Student: The target is archaeal small ribosomal subunit protein eS27: MPQIKQLILTPRSAFLKIKCPKCGMERIVFSHSTHKVYCEGCGELLVIPTGGKAIINSKEIKRVDL

The starting nanobody is: QVKLQESGGGLVQPGGSLRLSCASSVPLSSINVMGWYRQAPGKQRELVAGISSRGRTLYADSVKGRFTISRDDAKNTVFLQMNSLTTEDTAVYYCNAIRLLGGRYYDYWGQGTQVTVSS

Predicted starting complex, target first:
Amino acid sequence: MPQIKQLILTPRSAFLKIKCPKCGMERIVFSHSTHKVYCEGCGELLVIPTGGKAIINSKEIKRVDL
Amino acid sequence: QVKLQESGGGLVQPGGSLRLSCASSVPLSSINVMGWYRQAPGKQRELVAGISSRGRTLYADSVKGRFTISRDDAKNTVFLQMNSLTTEDTAVYYCNAIRLLGGRYYDYWGQGTQVTVSS
């Protein structure tokens, strides 16, 4: 019975570990950021808000369970 | 706004331990993610550990099993317990906070605390 899995759809928003495509610096960002985020190491633009899912400029993007 | 103050850095021998503290000027319950990052000379800042308001944790592979992040909400402080230190852990350690308020993303950094591991 309590296989009541609410059908847990994957969350629409998440925290992401990303890696700067230019210098490799890592950081955690929010998938639905409302602000531009720049790499603190080299100034590369990493996150561009869109009003929904942000555009992520990263070598690697990993969703993290936080 | 949110002010973060790191402390607890210092000089330690290989194999030793240190505990870093990051005091927050606001309740930790209002901060979605706290993290520790480090930057060694000539290298880029890297994520070391993170902890969410839900108590979930994340560690870099290089520190798993040796470092533990924790929080004390009554003290508005996040800790990084660092054990079994090696010279490769030498870096400035920075505290970071991510806050989501009214749909807006806010990002705050501390000033850093130096950790030096040397014989």

All structures and binding effects here are computed, not measured.

What do R56Y and L58I do to the binder?

Tutor: Computed binding goes down. R56 forms a salt bridge with the target's D65, and L58 rests against its V64 and L66. The variant has no reliable pose, so blaming the lost charge is an inference. The starting design remains the template.

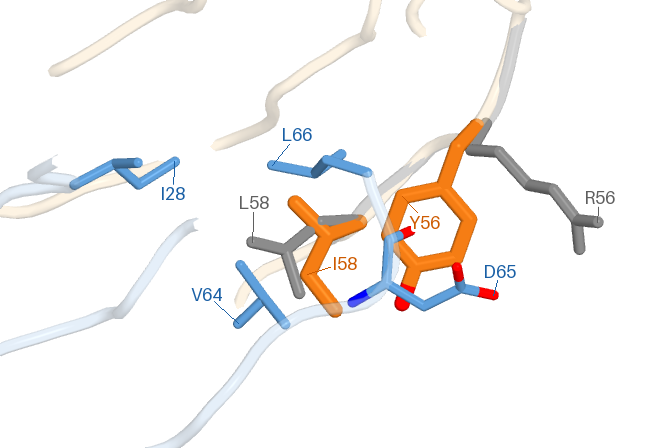
R56Y and L58I overlaid on the earlier pose near target V64, D65 and L66, with old side chains gray, new ones orange and target residues blue. Dashes in these pictures mark polar contacts in a single prediction; a bond that most other predictions lack is treated as absent in the text.

Student: What about G50S with Y105I?

Tutor: They are expected to hurt, so the template stays. G50 only grazes the target's L66, but Y105 covers its V29 and F30 and hydrogen-bonds to its R27 and T34. Isoleucine lacks tyrosine's reach and polar tip, which may matter, though the new contacts are uncertain.

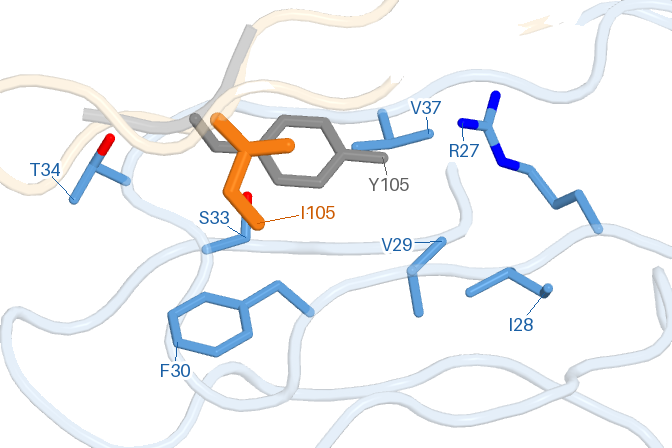
Y105I overlaid on the earlier pose near target R27, V29, F30 and T34.

Student: And I98L with D107S?

Tutor: Computed binding goes up, and this becomes the template. Leucine keeps isoleucine's contact with the target's I28. Serine gives up a salt bridge to target R27 but removes a negative charge beside target E40. That relief may outweigh both the lost bridge and a lost hydrogen bond from binder R54, although neither substitution is isolated.

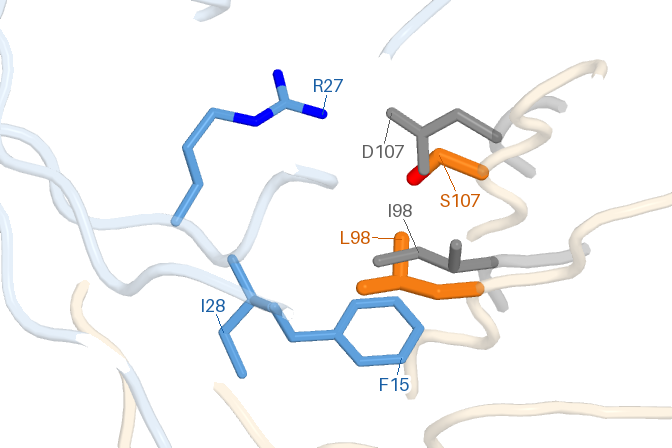
I98L and D107S beside target F15, R27 and I28.

Student: How do V33E and S52F fare?

Tutor: Computed binding drops sharply, and neither is kept. V33 meets the target's F15 and L66, and S52 also touches that leucine. No dependable pose emerges, but a charge on this hydrophobic patch and a bulky ring beside it could both be costly.

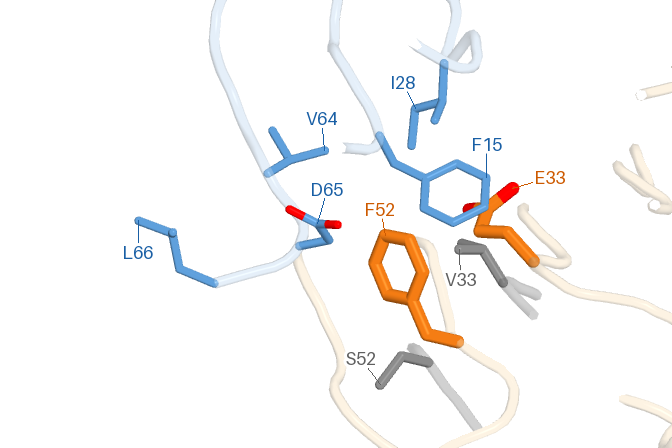
V33E and S52F near target F15 and L66.

Student: What happens with L100A and S107A?

Tutor: They are expected to hurt badly and are dropped. L100 lies against the target's F15 and F30, while S107 only brushes its R27. Alanine at 100 probably leaves those rings less covered, though the variant cannot be placed confidently.

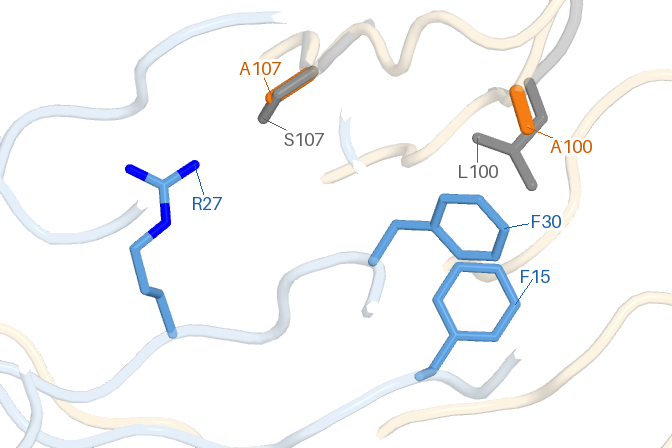
L100A and S107A overlaid on the earlier pose near target F15, R27 and F30.

Student: And R104N with Y105W?

Tutor: Computed binding is about unchanged, so the template stands. Asparagine touches the target's H35 as arginine does. Tryptophan keeps target F30, trading V29 and V37 for F15 and a backbone hydrogen bond to H35, while binder L100 loses F30. The gains and losses may cancel.

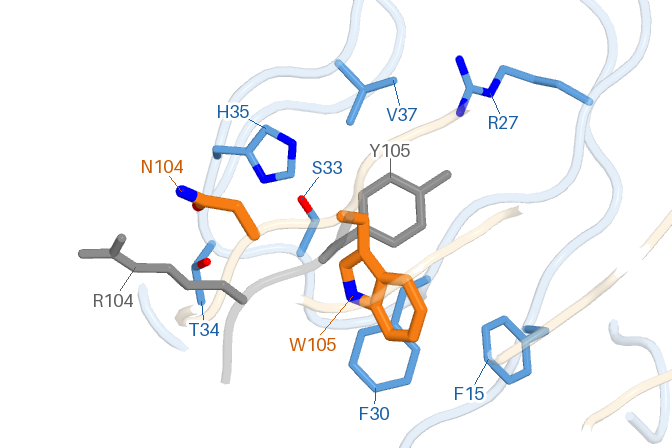
R104N and Y105W among target F15, F30, H35 and V37.

Student: What do L58M and L100I do?

Tutor: Computed binding goes up greatly, making this the template. Flexible methionine keeps leucine's contacts with the target's V64 and L66, while I100 only skims its F15 and leaves F30. Elsewhere, binder G103 gains a backbone hydrogen bond to target H35, and binder D61 pairs with target K62, though binder K64 also nears that positive charge. The local contacts don't explain the gain; the binder may sit differently overall.

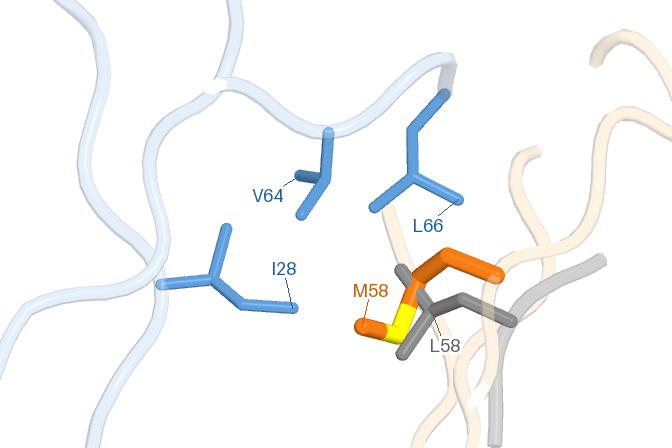
L58M beside target I28, V64 and L66.

Student: How about M58W with L98M?

Tutor: That pair is expected to hurt severely and is discarded. M58 contacts the target's V64 and L66, and L98 its I28. Both replacements are hydrophobic, so size or shape may be the problem, but there is no trustworthy pose to show it.

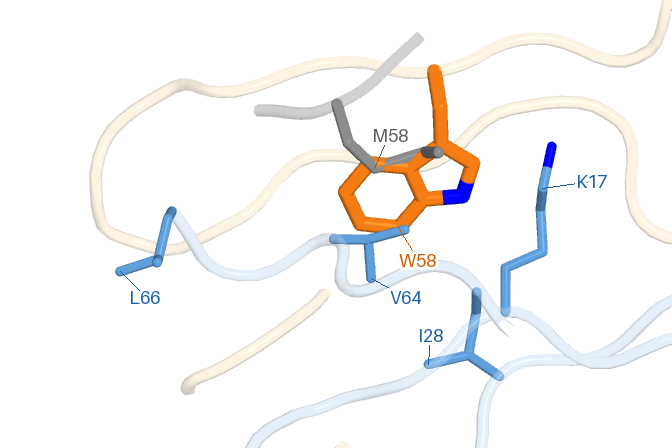
M58W near target K17, I28, V64 and L66.

Student: And S52G with R104G?

Tutor: Computed binding goes down, so both are left behind. S52 sits against the target's L66 and R104 against its H35, and the glycines hardly reach either. Removing side chains plausibly costs contact and loosens the loops.

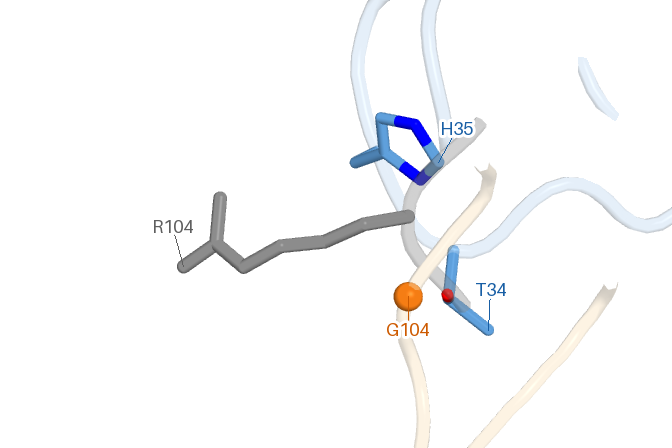
R104G beside target T34 and H35.

Student: What comes of R56W and L98E?

Tutor: A steep fall in computed binding, which leaves the template as it is. Tryptophan cannot replace arginine's salt bridge to target D65, and glutamate brings charge where leucine meets the target's hydrophobic I28. Either could be responsible, as the pose is unresolved.

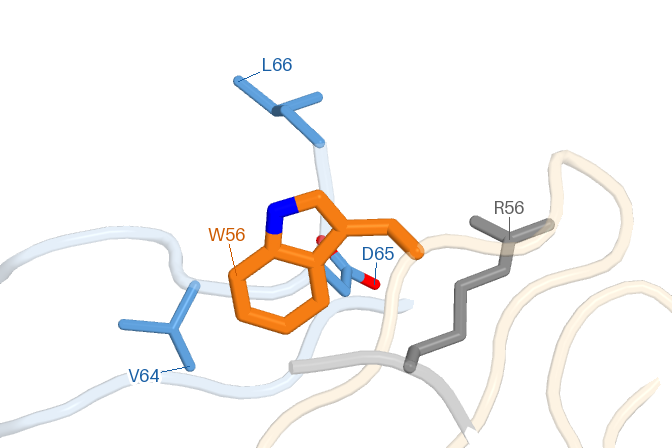
R56W near target V64, D65 and L66.

Student: What about R56P with S107D?

Tutor: They are expected to hurt greatly, and neither carries forward. Proline loses the bridge to target D65 and most contact with L66. S107 hydrogen-bonds to target E40 in this template; aspartate regains the bridge to target R27 but puts like charges together at E40. The new bonds from binder D61 and G103 also disappear.

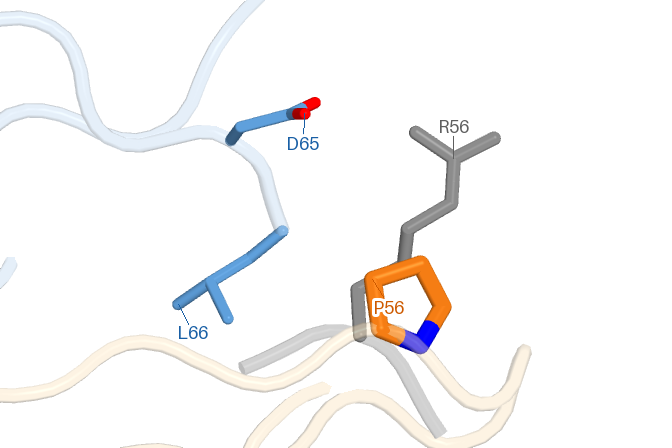
R56P beside target D65 and L66.

Student: And L98I with I100S?

Tutor: Computed binding goes far down, so the template holds. L98 contacts the target's I28, and I100 lightly touches its F15. Isoleucine at 98 reaches I28 in the starting design, so I suspect the small, polar serine, without a reliable pose to confirm it.

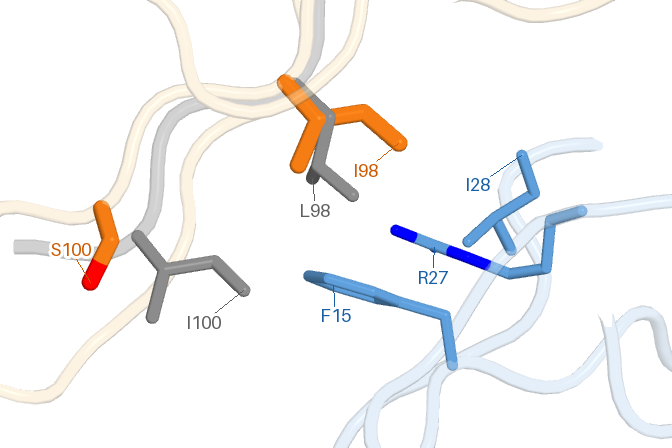
L98I and I100S overlaid on the earlier pose near target F15, R27 and I28.

Student: How do G102Y and G103S do?

Tutor: They are expected to hurt a great deal, so the glycines stay. Tyrosine, like glycine, scarcely meets the target's H35. Serine keeps the backbone hydrogen bond to H35 and adds one to target T34, while binder D61 loses its salt bridge. These contacts hardly explain so large a loss; the loop may need glycine's flexibility.

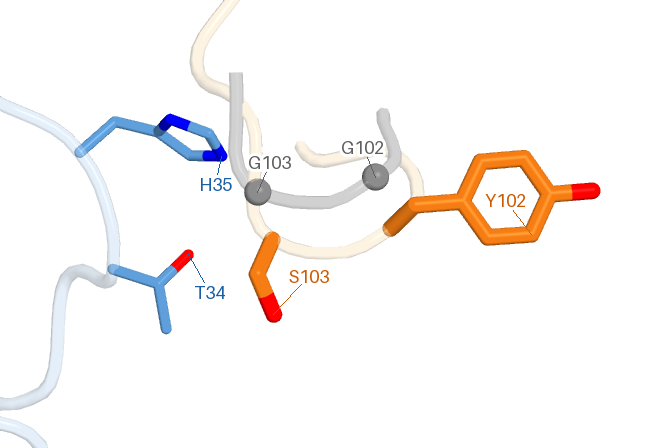
G102Y and G103S near target T34 and H35.

Student: What about I100L with S107D?

Tutor: Computed binding falls heavily, and both reversions are dropped. Leucine regains target F30 and aspartate regains target R27, but the hydrogen bond to target E40 gives way to like charges. Binder D61 and G103 again lose their bonds. M58 evidently cannot sustain the earlier gain against these two changes.

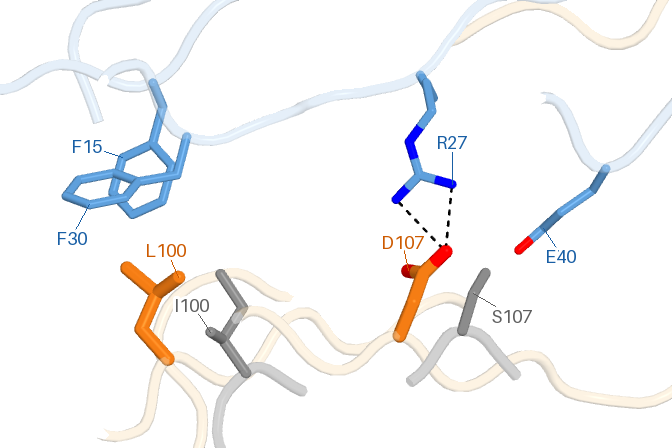
I100L and S107D among target F15, R27, F30 and E40.

Student: And L101R with Y105Q?

Tutor: This variant is expected to help and becomes the template. Neither residue at 101 makes steady contact. Glutamine loses the target's V37 but keeps V29 and the hydrogen bond to F30's backbone, adding closer contact with F30 and a hydrogen bond to S33. Binder L98 and I100 also settle against target F15. The amide seems suited to this partly polar site, though R101 may contribute.

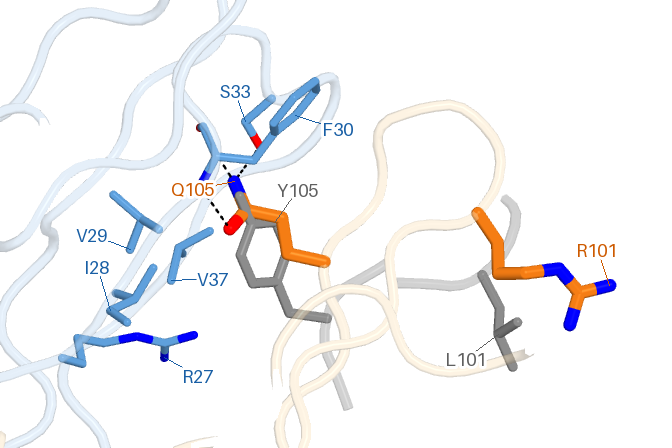
L101R and Y105Q with target V29, F30, S33 and V37.

Student: What do R56P and S107D do on this template?

Tutor: Computed binding goes down, and neither is kept. Proline again forfeits the bridge to target D65, and aspartate exchanges the hydrogen bond with target E40 for a bridge to R27. Binder Q105 also loses its bond to target S33. No close like-charge pairing with E40 appears here, so repulsion is unlikely to be the whole explanation.

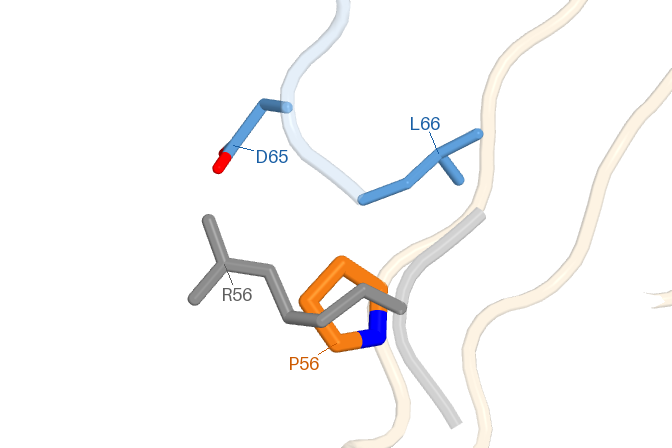
R56P near target D65 and L66.

Student: Which design is best overall?

Tutor: The current template, with L58M, I98L, L100I, L101R, Y105Q and D107S. Its computed binding is far above the start's, and its interface is confidently predicted: QVKLQESGGGLVQPGGSLRLSCASSVPLSSINVMGWYRQAPGKQRELVAGISSRGRTMYADSVKGRFTISRDDAKNTVFLQMNSLTTEDTAVYYCNALRIRGGRQYSYWGQGTQVTVSS

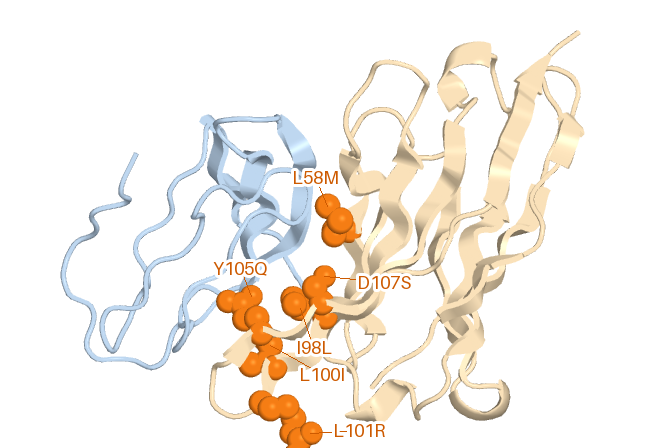
The final complex, with the target pale blue, the binder pale orange and side chains that differ from the start as orange spheres.

Student: What does this target want from a binder?

Tutor: The predictions favor medium-sized hydrophobic side chains at binder positions 33, 58, 98 and 100, covering the target's F15, I28, F30, V64 and L66. Around these they favor arginine at 56 for target D65, glutamine at 105 for target F30 and S33, and serine at 107 for target E40. They also favor keeping S52, glycines at 102 and 103, and a side chain at 104 that reaches target H35. The binder's framework residues Y37, Q44, R45, L47 and W109 add contacts but are never varied.

They disfavor variants with acidic residues or large rings on the hydrophobic patch, a small residue at 100, loss of R56, or aspartate at 107 despite its salt bridge. Since every substitution comes paired, each single-position preference remains an inference.